# Side chains at an antibody interface with a Nitrosopumilus output domain

Let's begin with the surface our antibody covers. It is mostly helical, with hydrophobic side chains lying among charged and polar ones. It belongs to a Nitrosopumilus output domain-containing protein from unclassified Nitrososphaerota, and our sequence may be just one domain of that protein.

Here is the target: MRDKDNLFGTLVSLAIEQTLIDFNPAVLDKVATRLYEKYQCKIEDCYRHPDYLSDVLKHLFGNSYNSILASIRAKLDEFSYQEPISKFLGDLEK

And here is the starting antibody Fv: VH: QVQLVESGPALVKPTQTLTLTCSFSGFSLDTSSLGISWIRQPPGKALEWLALIKREDDKHYSSSLKTRLTISKDTSKSQVVLTMTNMDPVDTATYYCARQYTSLLSKSVLFYLWGRGTLVTVSS VL: QPVLTQPPSASGTPGQRVTISCSGSSSNIGSYGVSWYQQVPGTAPKLLIYGNNKRPSGVPDRFSGSKSATSASLAISGLQSEDEADYYCAASEGSSLYVVVFGGGTKLTVL

Folding the sequences together gives this model.
């Protein structure tokens, strides 16, 4: 459903943004720039492209990659009973 | 090499219109929670927020100055422009552009990247 | 008259703890998160604290923030001579998350 899909996309986008800001405020611009340069993808589109997000995070954050993933999961955990959110997290964490 | 650079410095006469340009590099204005703001600081005085522009021409202004301010962008030039009409000597200040993040989740705002500022002097 | 009220000055000796208050109202601090900025004279402000109490990477953990009701506080423990600067709080104002007000600023002197 489009309205539910927009909700889940928004939740994921907010979780990604807040995670990156909490890690380092300048990092949000770095991730957004890399996603756009490599994939023509915006942060708000990463709900539909967890593979693009994962790729960018791996390349930019090496040692910190797993802590960033854990923080994204933590921000979405109260919604993970919803299949679209659990699917996104599973795809991101593969 | 993420940075913001204000045009200027500038000298204007009372009643003239100030036009300032913020040139930005290393990022785009395509992220919905991020924008570019203008903030000024009169000599020896406090910071005063003026305006914000985000993607899709989403614009916000200081309530006290909104009739005098116009903010716009030219994404092809990586520039944001502030126009302030009817300048007065009390508008003499250092003007900064800054990268503003607005968190809908935490209901908070922060400015994590600032230009070095540009002095605008208004004198007769 | 800044919308957010800070003491105009504060002082301490090296090693001490100093707090700087920021008083607002329900239309700003009472509704929205607070950020804090350090400004060394002659330079642009630098982000110290956001979301009331979060530190960006690179800011020493001796800087901490808190909020209670319509007031916020910045604490600097283990005061050092390089902490001598002006400090500003900021928060959103009114019905818009995007419109921001700053405090009047506090000049911190390290004695």
């Amino acid at each position: 459903m489009r309205d539910k899909d927009n909700l889940f996309g928004t939740l994921v986008s907010l979780a990604i943004e807040q995670t990156l800001i909490d890690f380092n405020p300048a990092v949000l611009d770095k991730v957004a720039t890399r996603l756009y340069e490599k994939y023509q993808c915006k942060i708000e589109d990463c709900y539909r492209h967890p593979d693009y997000l994962s790729d960018v995070l791996k390349h930019l954050f090496g040692n910190s990659y797993n802590s960033i993933l854990a923080s994204i999961r933590a921000k979405l955990d109260e919604f993970s009973y919803q299949e679209p959110i659990s699917k996104f997290l599973g795809d991101l964490e593969k | 090499q993420v940075q913001l650079v204000e045009s200027g410095p500038a000298l204007v006469k009372p009643t003239q219109t100030l036009t300032l340009t913020c040139s930005f590099s290393g990022f785009s204005l395509d992220t919905s929670s991020l924008g570019i703001s203008w903030i000024r600081q009169p000599p020896g005085k406090a910071l005063e927020w003026l305006a914000l522009i985000k993607r899709e021409d989403d614009k916000h202004y200081s309530s006290s100055l909104k009739t005098r301010l116009t903010i716009s962008k030219d994404t092809s030039k990586s520039q944001v422009v502030l126009t302030m009409t009817n300048m007065d000597p009390v508008d003499t200040a250092t003007y900064y552009c800054a990268r503003q993040y607005t968190s809908l989740l935490s209901k908070s705002v922060l400015f994590y990247l600032w230009g070095r500022g540009t002095l605008v002097t208004v004198s007769s | 008259q800044p919308v957010l009220t800070q003491p105009p000055s504060a002082s301490g000796t090296p090693g001490q703890r100093v707090t700087i208050s920021c008083s607002g109202s329900s239309s700003n601090i009472g509704s929205y998160g607070v950020s804090w900025y350090q400004q060394v004279p002659g330079t642009a402000p630098k982000l110290l604290i956001y979301g009331n109490n979060k530190r960006p990477s690179g800011v020493p953990d001796r800087f901490s923030g808190s909020k209670s009701a319509t007031s916020a506080s910045l604490a600097i423990s283990g005061l050092q001579s390089e902490d001598e600067a002006d400090y500003y709080c900021a928060a959103s104002e009114g019905s818009s998350l995007y419109v921001v007000v700053f405090g009047g600023g506090t000049k911190l002197t390290v004695l």

All the structures and binding effects you will meet are computed, and none is measured. Antibody residues carry HC or LC, for heavy or light chain, and residues without a prefix are the target's. Numbering runs sequentially along each chain, without an antibody scheme. A script picks the replacements, and we compare each variant with the baseline, the best design so far.

## HC Thr31Val/Leu34Ile/Tyr112Lys

In the starting design, HC Thr31 grazes the target's Glu17 and Ala32, and HC Leu34 rests against Leu28. HC Tyr112 lies over Pro25 and Ala26 and hydrogen-bonds to Asp29.

Replacing all three is predicted to impair binding severely. No reliable complex emerges, so we have no new contacts to read. Losing the tyrosine ring could matter, but we cannot separate it from the other changes.

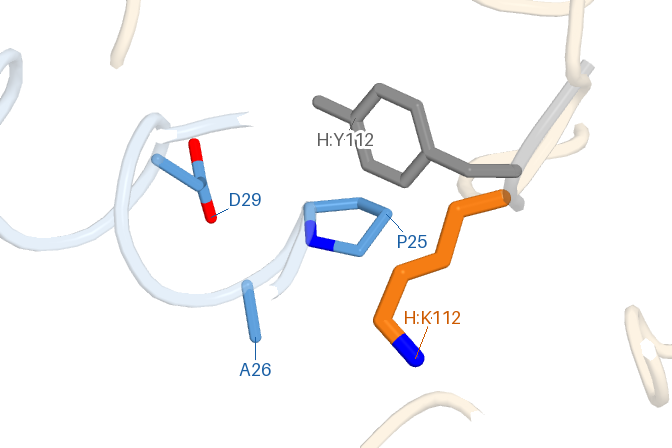
HC Tyr112Lys beside target Pro25, Ala26 and Asp29, with the old side chain gray, the new one orange and target residues blue. The close-ups each come from a single predicted structure, whose polar contacts are dashed; only those that persist from model to model count as bonds in the text.

## HC Asp30Asn/Tyr101Phe/Tyr112Gly

HC Asp30 touches Lys42, HC Tyr101 sits against Glu17, Ile21 and Leu28, and HC Tyr112 covers Pro25 and Ala26 while bonding to Asp29.

The predicted effect is strongly negative, and the antibody's placement becomes uncertain. A charge, a hydroxyl and an entire aromatic side chain disappear together, and any of them might contribute.

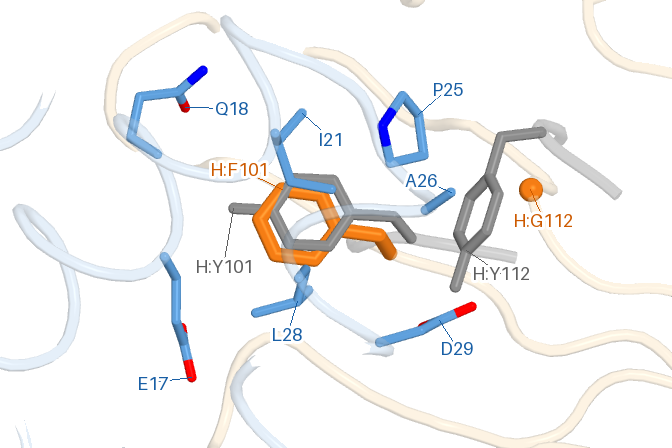
HC Tyr101Phe/Tyr112Gly with target Glu17, Gln18, Ile21, Pro25, Ala26, Leu28 and Asp29.

## HC Phe27Glu/Ser32Arg and LC Tyr50Arg

HC Phe27 leans on Asp29, and HC Ser32 brushes Glu17 and Glu44. LC Tyr50, a framework residue, contacts Ile21 and hydrogen-bonds to Asp22 and to the backbone of both.

This variant is predicted to impair binding. It yields no dependable structure, so we can only speculate: two contacting rings are gone, and the new glutamate could be repelled by Asp29.

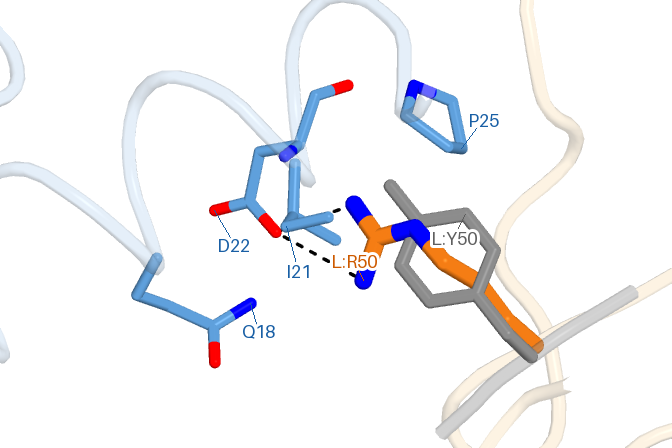
LC Tyr50Arg near target Gln18, Ile21, Asp22 and Pro25.

## HC Arg55Ala

HC Arg55, in the second heavy-chain loop, forms a salt bridge with Glu44 but also sits near the positive Lys42.

With alanine here, the predicted effect is neutral, and we keep the baseline. The alanine makes no lasting contact, while HC Ser32 gains a hydrogen bond to Glu44, HC Asp30 meets Tyr36 and HC Tyr112 settles against Asp29. Perhaps the arginine's attraction and repulsion roughly cancel, or these contacts compensate.

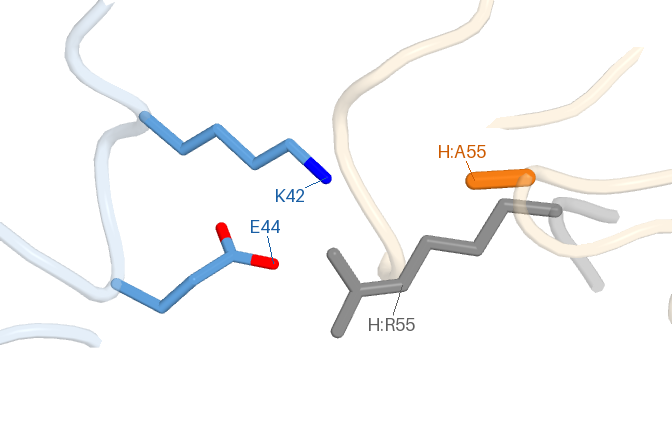
HC Arg55Ala with target Lys42 and Glu44.

## HC Asp30Thr/Ser33Glu/Tyr101Leu

HC Ser33 hydrogen-bonds to Glu17. HC Asp30 is against Lys42, and HC Tyr101 spans Glu17, Ile21 and Leu28.

Together, the replacements are predicted to impair binding, and the modelled arrangement cannot be trusted. Putting a glutamate next to Glu17 is one plausible cost, and losing the aromatic ring is another.

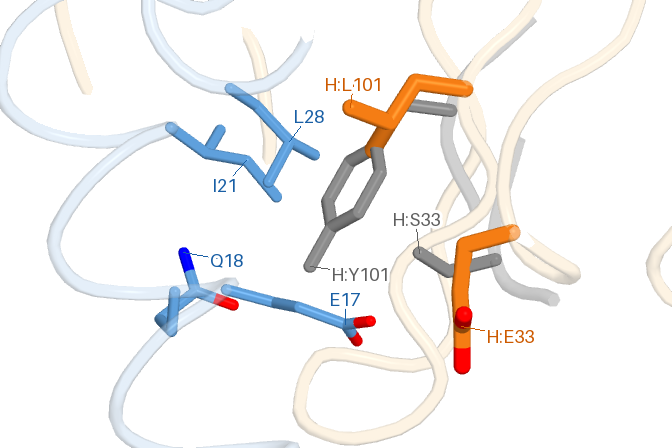
HC Ser33Glu/Tyr101Leu with target Glu17, Gln18, Ile21 and Leu28.

## HC Tyr101Arg/Ser103Pro/Ser106Lys

These positions all lie in the third heavy-chain loop. HC Tyr101 contacts Glu17, Ile21 and Leu28, HC Ser103 hydrogen-bonds to Gln18, and HC Ser106 just reaches that same glutamine.

Here we see a large negative predicted effect, with no convincing complex. Proline may distort the loop, and arginine may suit the hydrophobic Ile21 and Leu28 poorly.

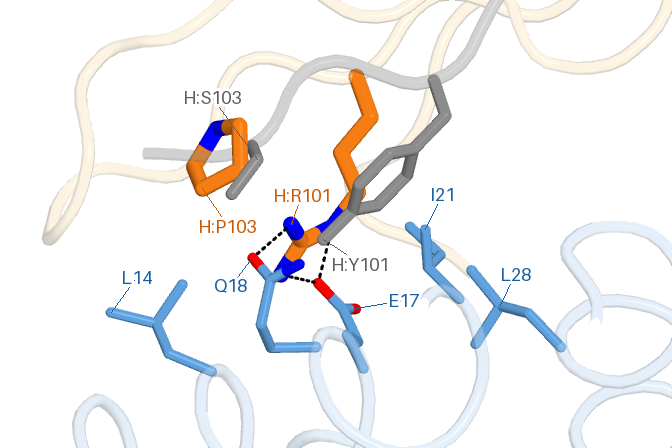
HC Tyr101Arg/Ser103Pro with target Leu14, Glu17, Gln18, Ile21 and Leu28.

## HC Thr31His

Now consider HC Thr31 alone, in the first heavy-chain loop, where it lightly touches Glu17 and Ala32.

Histidine is predicted to impair binding. The docking is too uncertain to interpret, though the ring may need more room than this position offers.

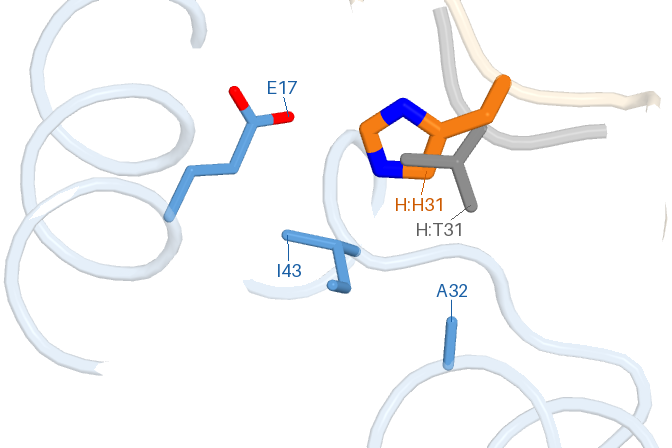
HC Thr31His near target Glu17, Ala32 and Ile43.

## HC Thr31Ala

We take the same threonine, with its faint contacts to Glu17 and Ala32, and trim it to a methyl group.

Alanine is predicted to improve binding, and this becomes our baseline. HC Ala31 nestles against Tyr36, and HC Tyr101 gains a hydrogen bond to Glu17. A smaller side chain probably lets the loop sit closer to the helix, which would also explain the histidine result.

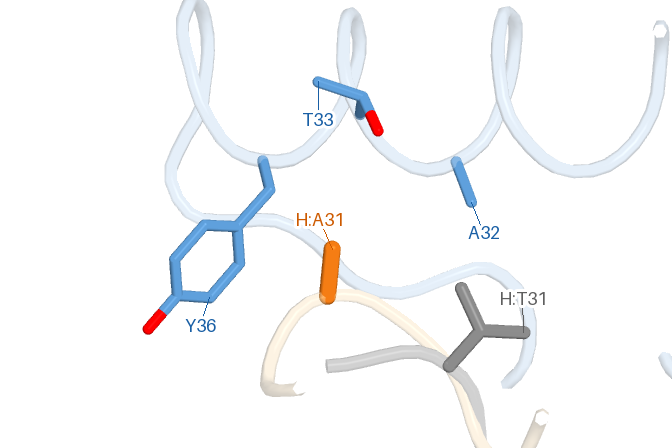
HC Thr31Ala with target Ala32, Thr33 and Tyr36, the earlier antibody superimposed on the variant.

## HC Leu34Met/Leu104Ile/Ser106Arg

HC Leu34 rests on Leu28. HC Leu104 skims Leu14, and HC Ser106 has only slight contact with Gln18.

The predicted effect is positive, so we carry all three replacements forward. HC Met34 keeps the Leu28 contact, and HC Ile104 has no persistent partner. HC Arg106 lies along Gln18 and forms a salt bridge with Asp22, while HC Asp30 picks up Tyr36. Reaching that acid with a long, positive side chain is an appealing explanation, but the credit belongs to the set.

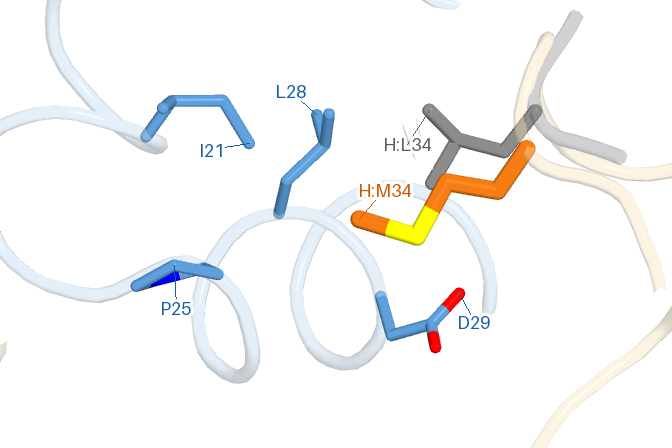
HC Leu34Met with target Ile21, Pro25, Leu28 and Asp29.

## HC Ser33Leu/Gln100Asp and LC Tyr98Arg

Of these three residues, only HC Ser33 consistently engages the target, through its hydrogen bond to Glu17.

Predicted binding is essentially unchanged, and the baseline stands. HC Leu33 touches Glu17 and bonds to it through the backbone, while the other two new residues have no stable contact. Elsewhere, HC Gly26 gains a backbone hydrogen bond to Thr33, HC Met34 meets Ile21 and HC Tyr101 meets Pro25. HC Arg55 moves clear of Lys42, but HC Asp30 and HC Ala31 both leave Tyr36. The gains and losses may simply balance.

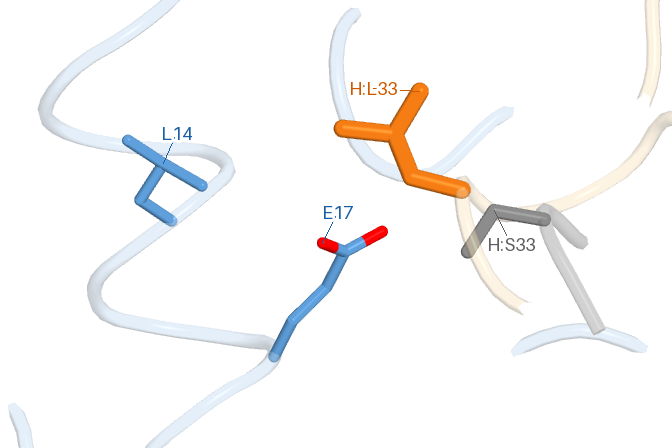
HC Ser33Leu with target Leu14 and Glu17.

## HC Ser33Leu/Thr102Ile/Ser103Asp

In the baseline, HC Ser33 and HC Ser103 hydrogen-bond to Glu17 and Gln18, respectively. HC Thr102 has no regular partner.

This combination is predicted to impair binding. The antibody shifts, with HC Leu33 against Leu14, Glu17, Gln18 and Ile21, and HC Ile102 grazing the last two. HC Asp103 bonds to Gln18 and touches Ile21, but sits near the like-charged Asp22. HC Asp30 trades Tyr36 for a salt bridge to Lys42, HC Phe27 loses Asp29, and HC Ala31 loses Ala32. Apparently the new contacts do not repay that displacement of the first loop.

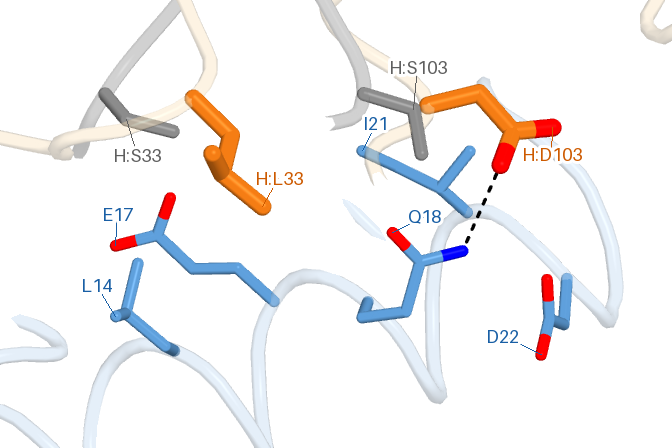
HC Ser33Leu/Ser103Asp with target Leu14, Glu17, Gln18, Ile21 and Asp22, the earlier antibody superimposed on the variant.

## HC Tyr112Ile

HC Tyr112 now lies across Pro25, Ala26 and Asp29, and hydrogen-bonds to that aspartate.

This single replacement is predicted to impair binding greatly. The antibody adopts a different orientation, with the isoleucine against Leu7 and Leu11. Since lysine and glycine here also appeared in poor variants, the tyrosine likely helps hold the antibody in place, and hydrophobicity alone seems insufficient.

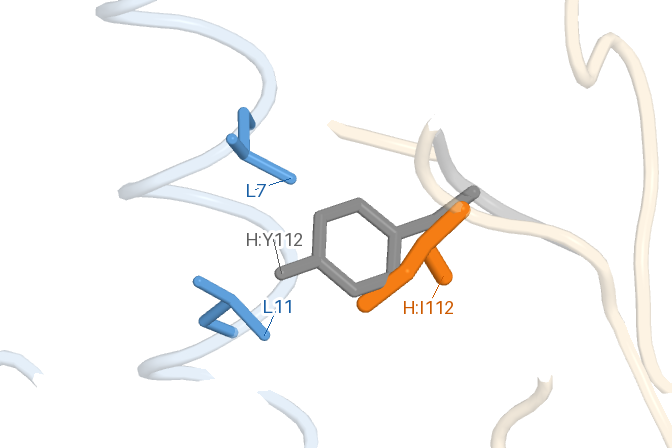
HC Tyr112Ile with target Leu7 and Leu11, the earlier antibody superimposed on the variant.

## HC Arg106Lys

HC Arg106 runs along Gln18 and pairs with Asp22. Lysine offers the same charge on a somewhat shorter side chain.

The predicted effect is negligible, and arginine stays. Lysine preserves the Gln18 contact without forming the salt bridge. That particular bridge therefore looks dispensable, at least while a flexible, positive side chain remains.

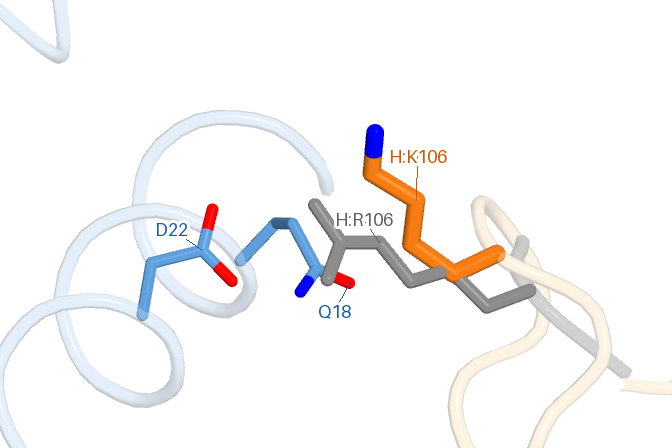
HC Arg106Lys with target Gln18 and Asp22.

## HC Ser33Leu/Gln100Asp/Ser103Asp

We have seen each of these replacements in other company. The two serines hydrogen-bond to Glu17 and Gln18, and HC Gln100 makes no sustained contact.

This grouping is predicted to improve binding, and all three enter the baseline. HC Leu33 only brushes Glu17, and HC Asp100 has no steady partner. HC Asp103 both bonds to Gln18 and presses against it, despite the nearby Asp22. That closer fit may help, but the contacts do not fully explain the gain. Given the earlier combinations, the effect seems to depend on context.

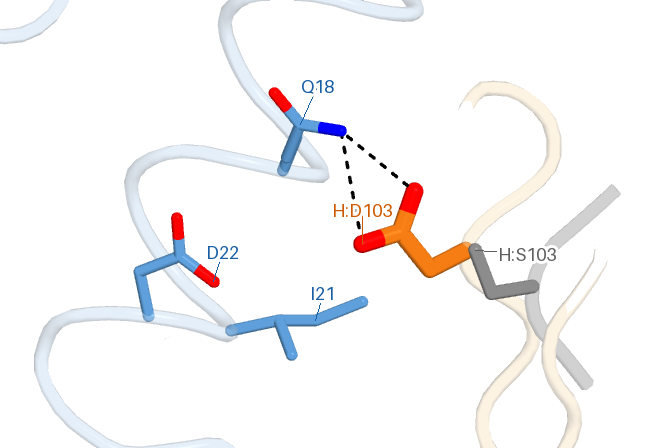
HC Ser103Asp with target Gln18, Ile21 and Asp22.

## HC Arg99Lys/Tyr101Phe and LC Ser57Pro

HC Arg99 forms a salt bridge with Asp29. In this baseline, HC Tyr101 hydrogen-bonds to the same aspartate and rests against both it and Pro25. LC Ser57 skims Phe23 and Asn24.

The predicted effect is sharply negative. The antibody docks differently: HC Lys99 reaches Glu78 and Phe79, HC Phe101 meets Leu14 and Gln18, and LC Pro57 lands by Asn6, Gly9 and Thr10. The heavy-chain replacements look conservative, yet both alter groups that hold Asp29. That may be the cause, although the proline could contribute too.

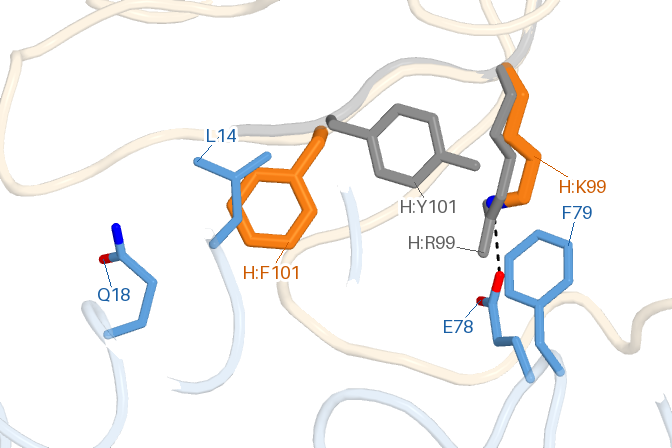
HC Arg99Lys/Tyr101Phe with target Leu14, Gln18, Glu78 and Phe79, the earlier antibody superimposed on the variant.

## HC Ala31Arg

HC Ala31 sits against the target's Ala32 and Tyr36.

Arginine here is predicted to impair binding substantially. It still touches Tyr36, but HC Asp30 loses that residue. Farther away, HC Asp103 loses its bond to Gln18 and HC Leu105 leaves Leu14. Bulk at this position probably pries the interface apart, in keeping with the preference for a small residue.

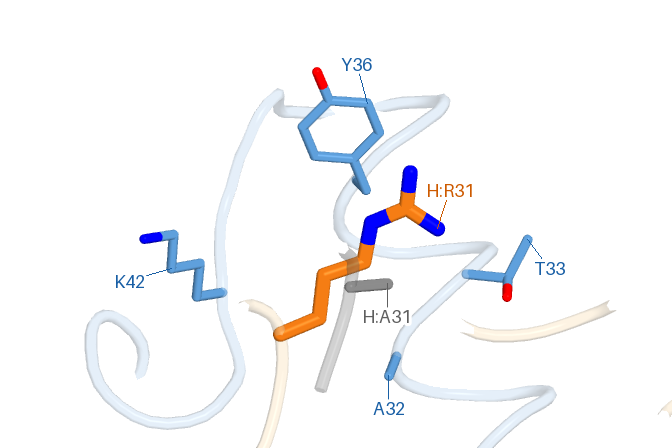
HC Ala31Arg with target Ala32, Thr33, Tyr36 and Lys42.

## HC Leu33Phe

HC Leu33 has only a glancing contact with Glu17, and this variant exchanges it for an aromatic ring.

The predicted effect is negative, so leucine remains. The phenylalanine lies against Glu44, and HC Met34 gains contact with Asp29. Placing nonpolar groups against these acids may be costly, though the contacts do not settle the matter.

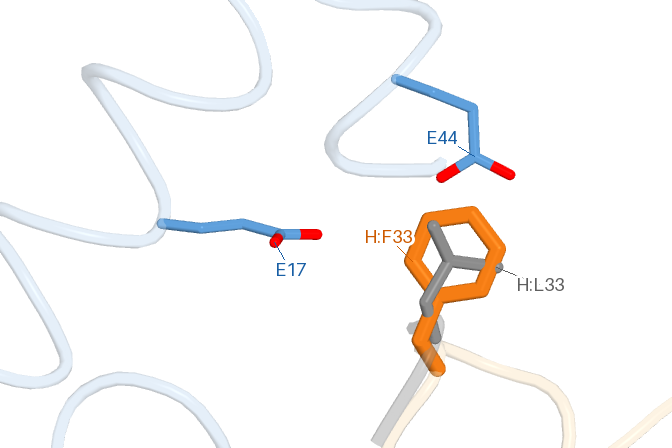
HC Leu33Phe with target Glu17 and Glu44.

## HC Arg106Tyr

HC Arg106 contacts Gln18 and pairs with Asp22, although it now also lies near the positive Lys75.

Tyrosine is predicted to impair binding, and we retain arginine. The ring keeps the Gln18 contact but loses the salt bridge, while LC Lys54 forms one with Asp22. Remember that lysine at HC position 106 lost the bridge without a predicted penalty. The likelier issue is the loss of positive charge or flexibility.

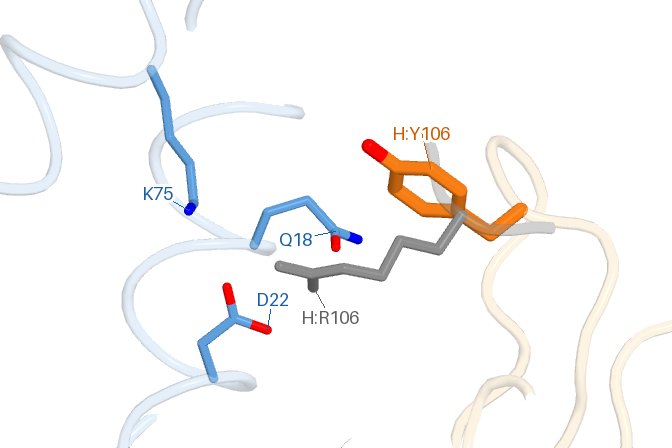
HC Arg106Tyr with target Gln18, Asp22 and Lys75.

## The resulting antibody

Our best design carries HC Thr31Ala/Ser33Leu/Leu34Met/Gln100Asp/Ser103Asp/Leu104Ile/Ser106Arg, with the light chain unchanged. It is predicted to bind far better than the start, and its interface is modelled with confidence.

Here is its sequence: VH: QVQLVESGPALVKPTQTLTLTCSFSGFSLDASLMGISWIRQPPGKALEWLALIKREDDKHYSSSLKTRLTISKDTSKSQVVLTMTNMDPVDTATYYCARDYTDILRKSVLFYLWGRGTLVTVSS VL: QPVLTQPPSASGTPGQRVTISCSGSSSNIGSYGVSWYQQVPGTAPKLLIYGNNKRPSGVPDRFSGSKSATSASLAISGLQSEDEADYYCAASEGSSLYVVVFGGGTKLTVL

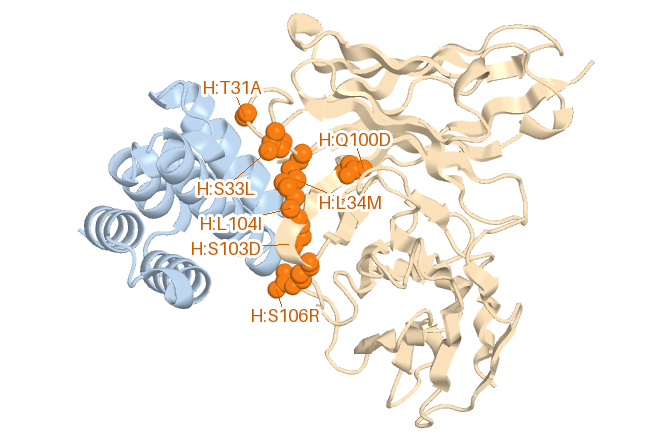
The whole final complex, with the target pale blue, the antibody pale orange and side chains that differ from the start as orange spheres.

## What this target wants from a binder

Start with the target's Pro25 and Asp29. The predictions favor tyrosine at HC position 112, lying over the proline. They also support keeping HC Arg99 and HC Tyr101 as partners for the aspartate, with HC Phe27 alongside, although these were changed only in combinations.

Against Ala32 and Tyr36, the predictions favor a small residue, alanine, at HC position 31. Beside Gln18 and Asp22, they favor a long, positive side chain at HC position 106, either arginine or lysine. HC Asp103 supplies a hydrogen bond to Gln18, but its predicted benefit comes only as part of a set.

Nonpolar contacts complete the modelled interface: HC Met34 on Leu28, HC Ile104 and HC Leu105 on Leu14, and HC Leu110 on Ile21 and Pro25. LC Tyr50 also covers Ile21 and bonds to Asp22. The salt bridge from HC Arg55 to Glu44 appears optional.

The predictions argue against bulk at HC position 31, phenylalanine at HC 33, tyrosine at HC 106 and giving up HC Tyr112. They favor a close fit that keeps the antibody seated around Pro25 and Asp29 over new contacts that pull it elsewhere.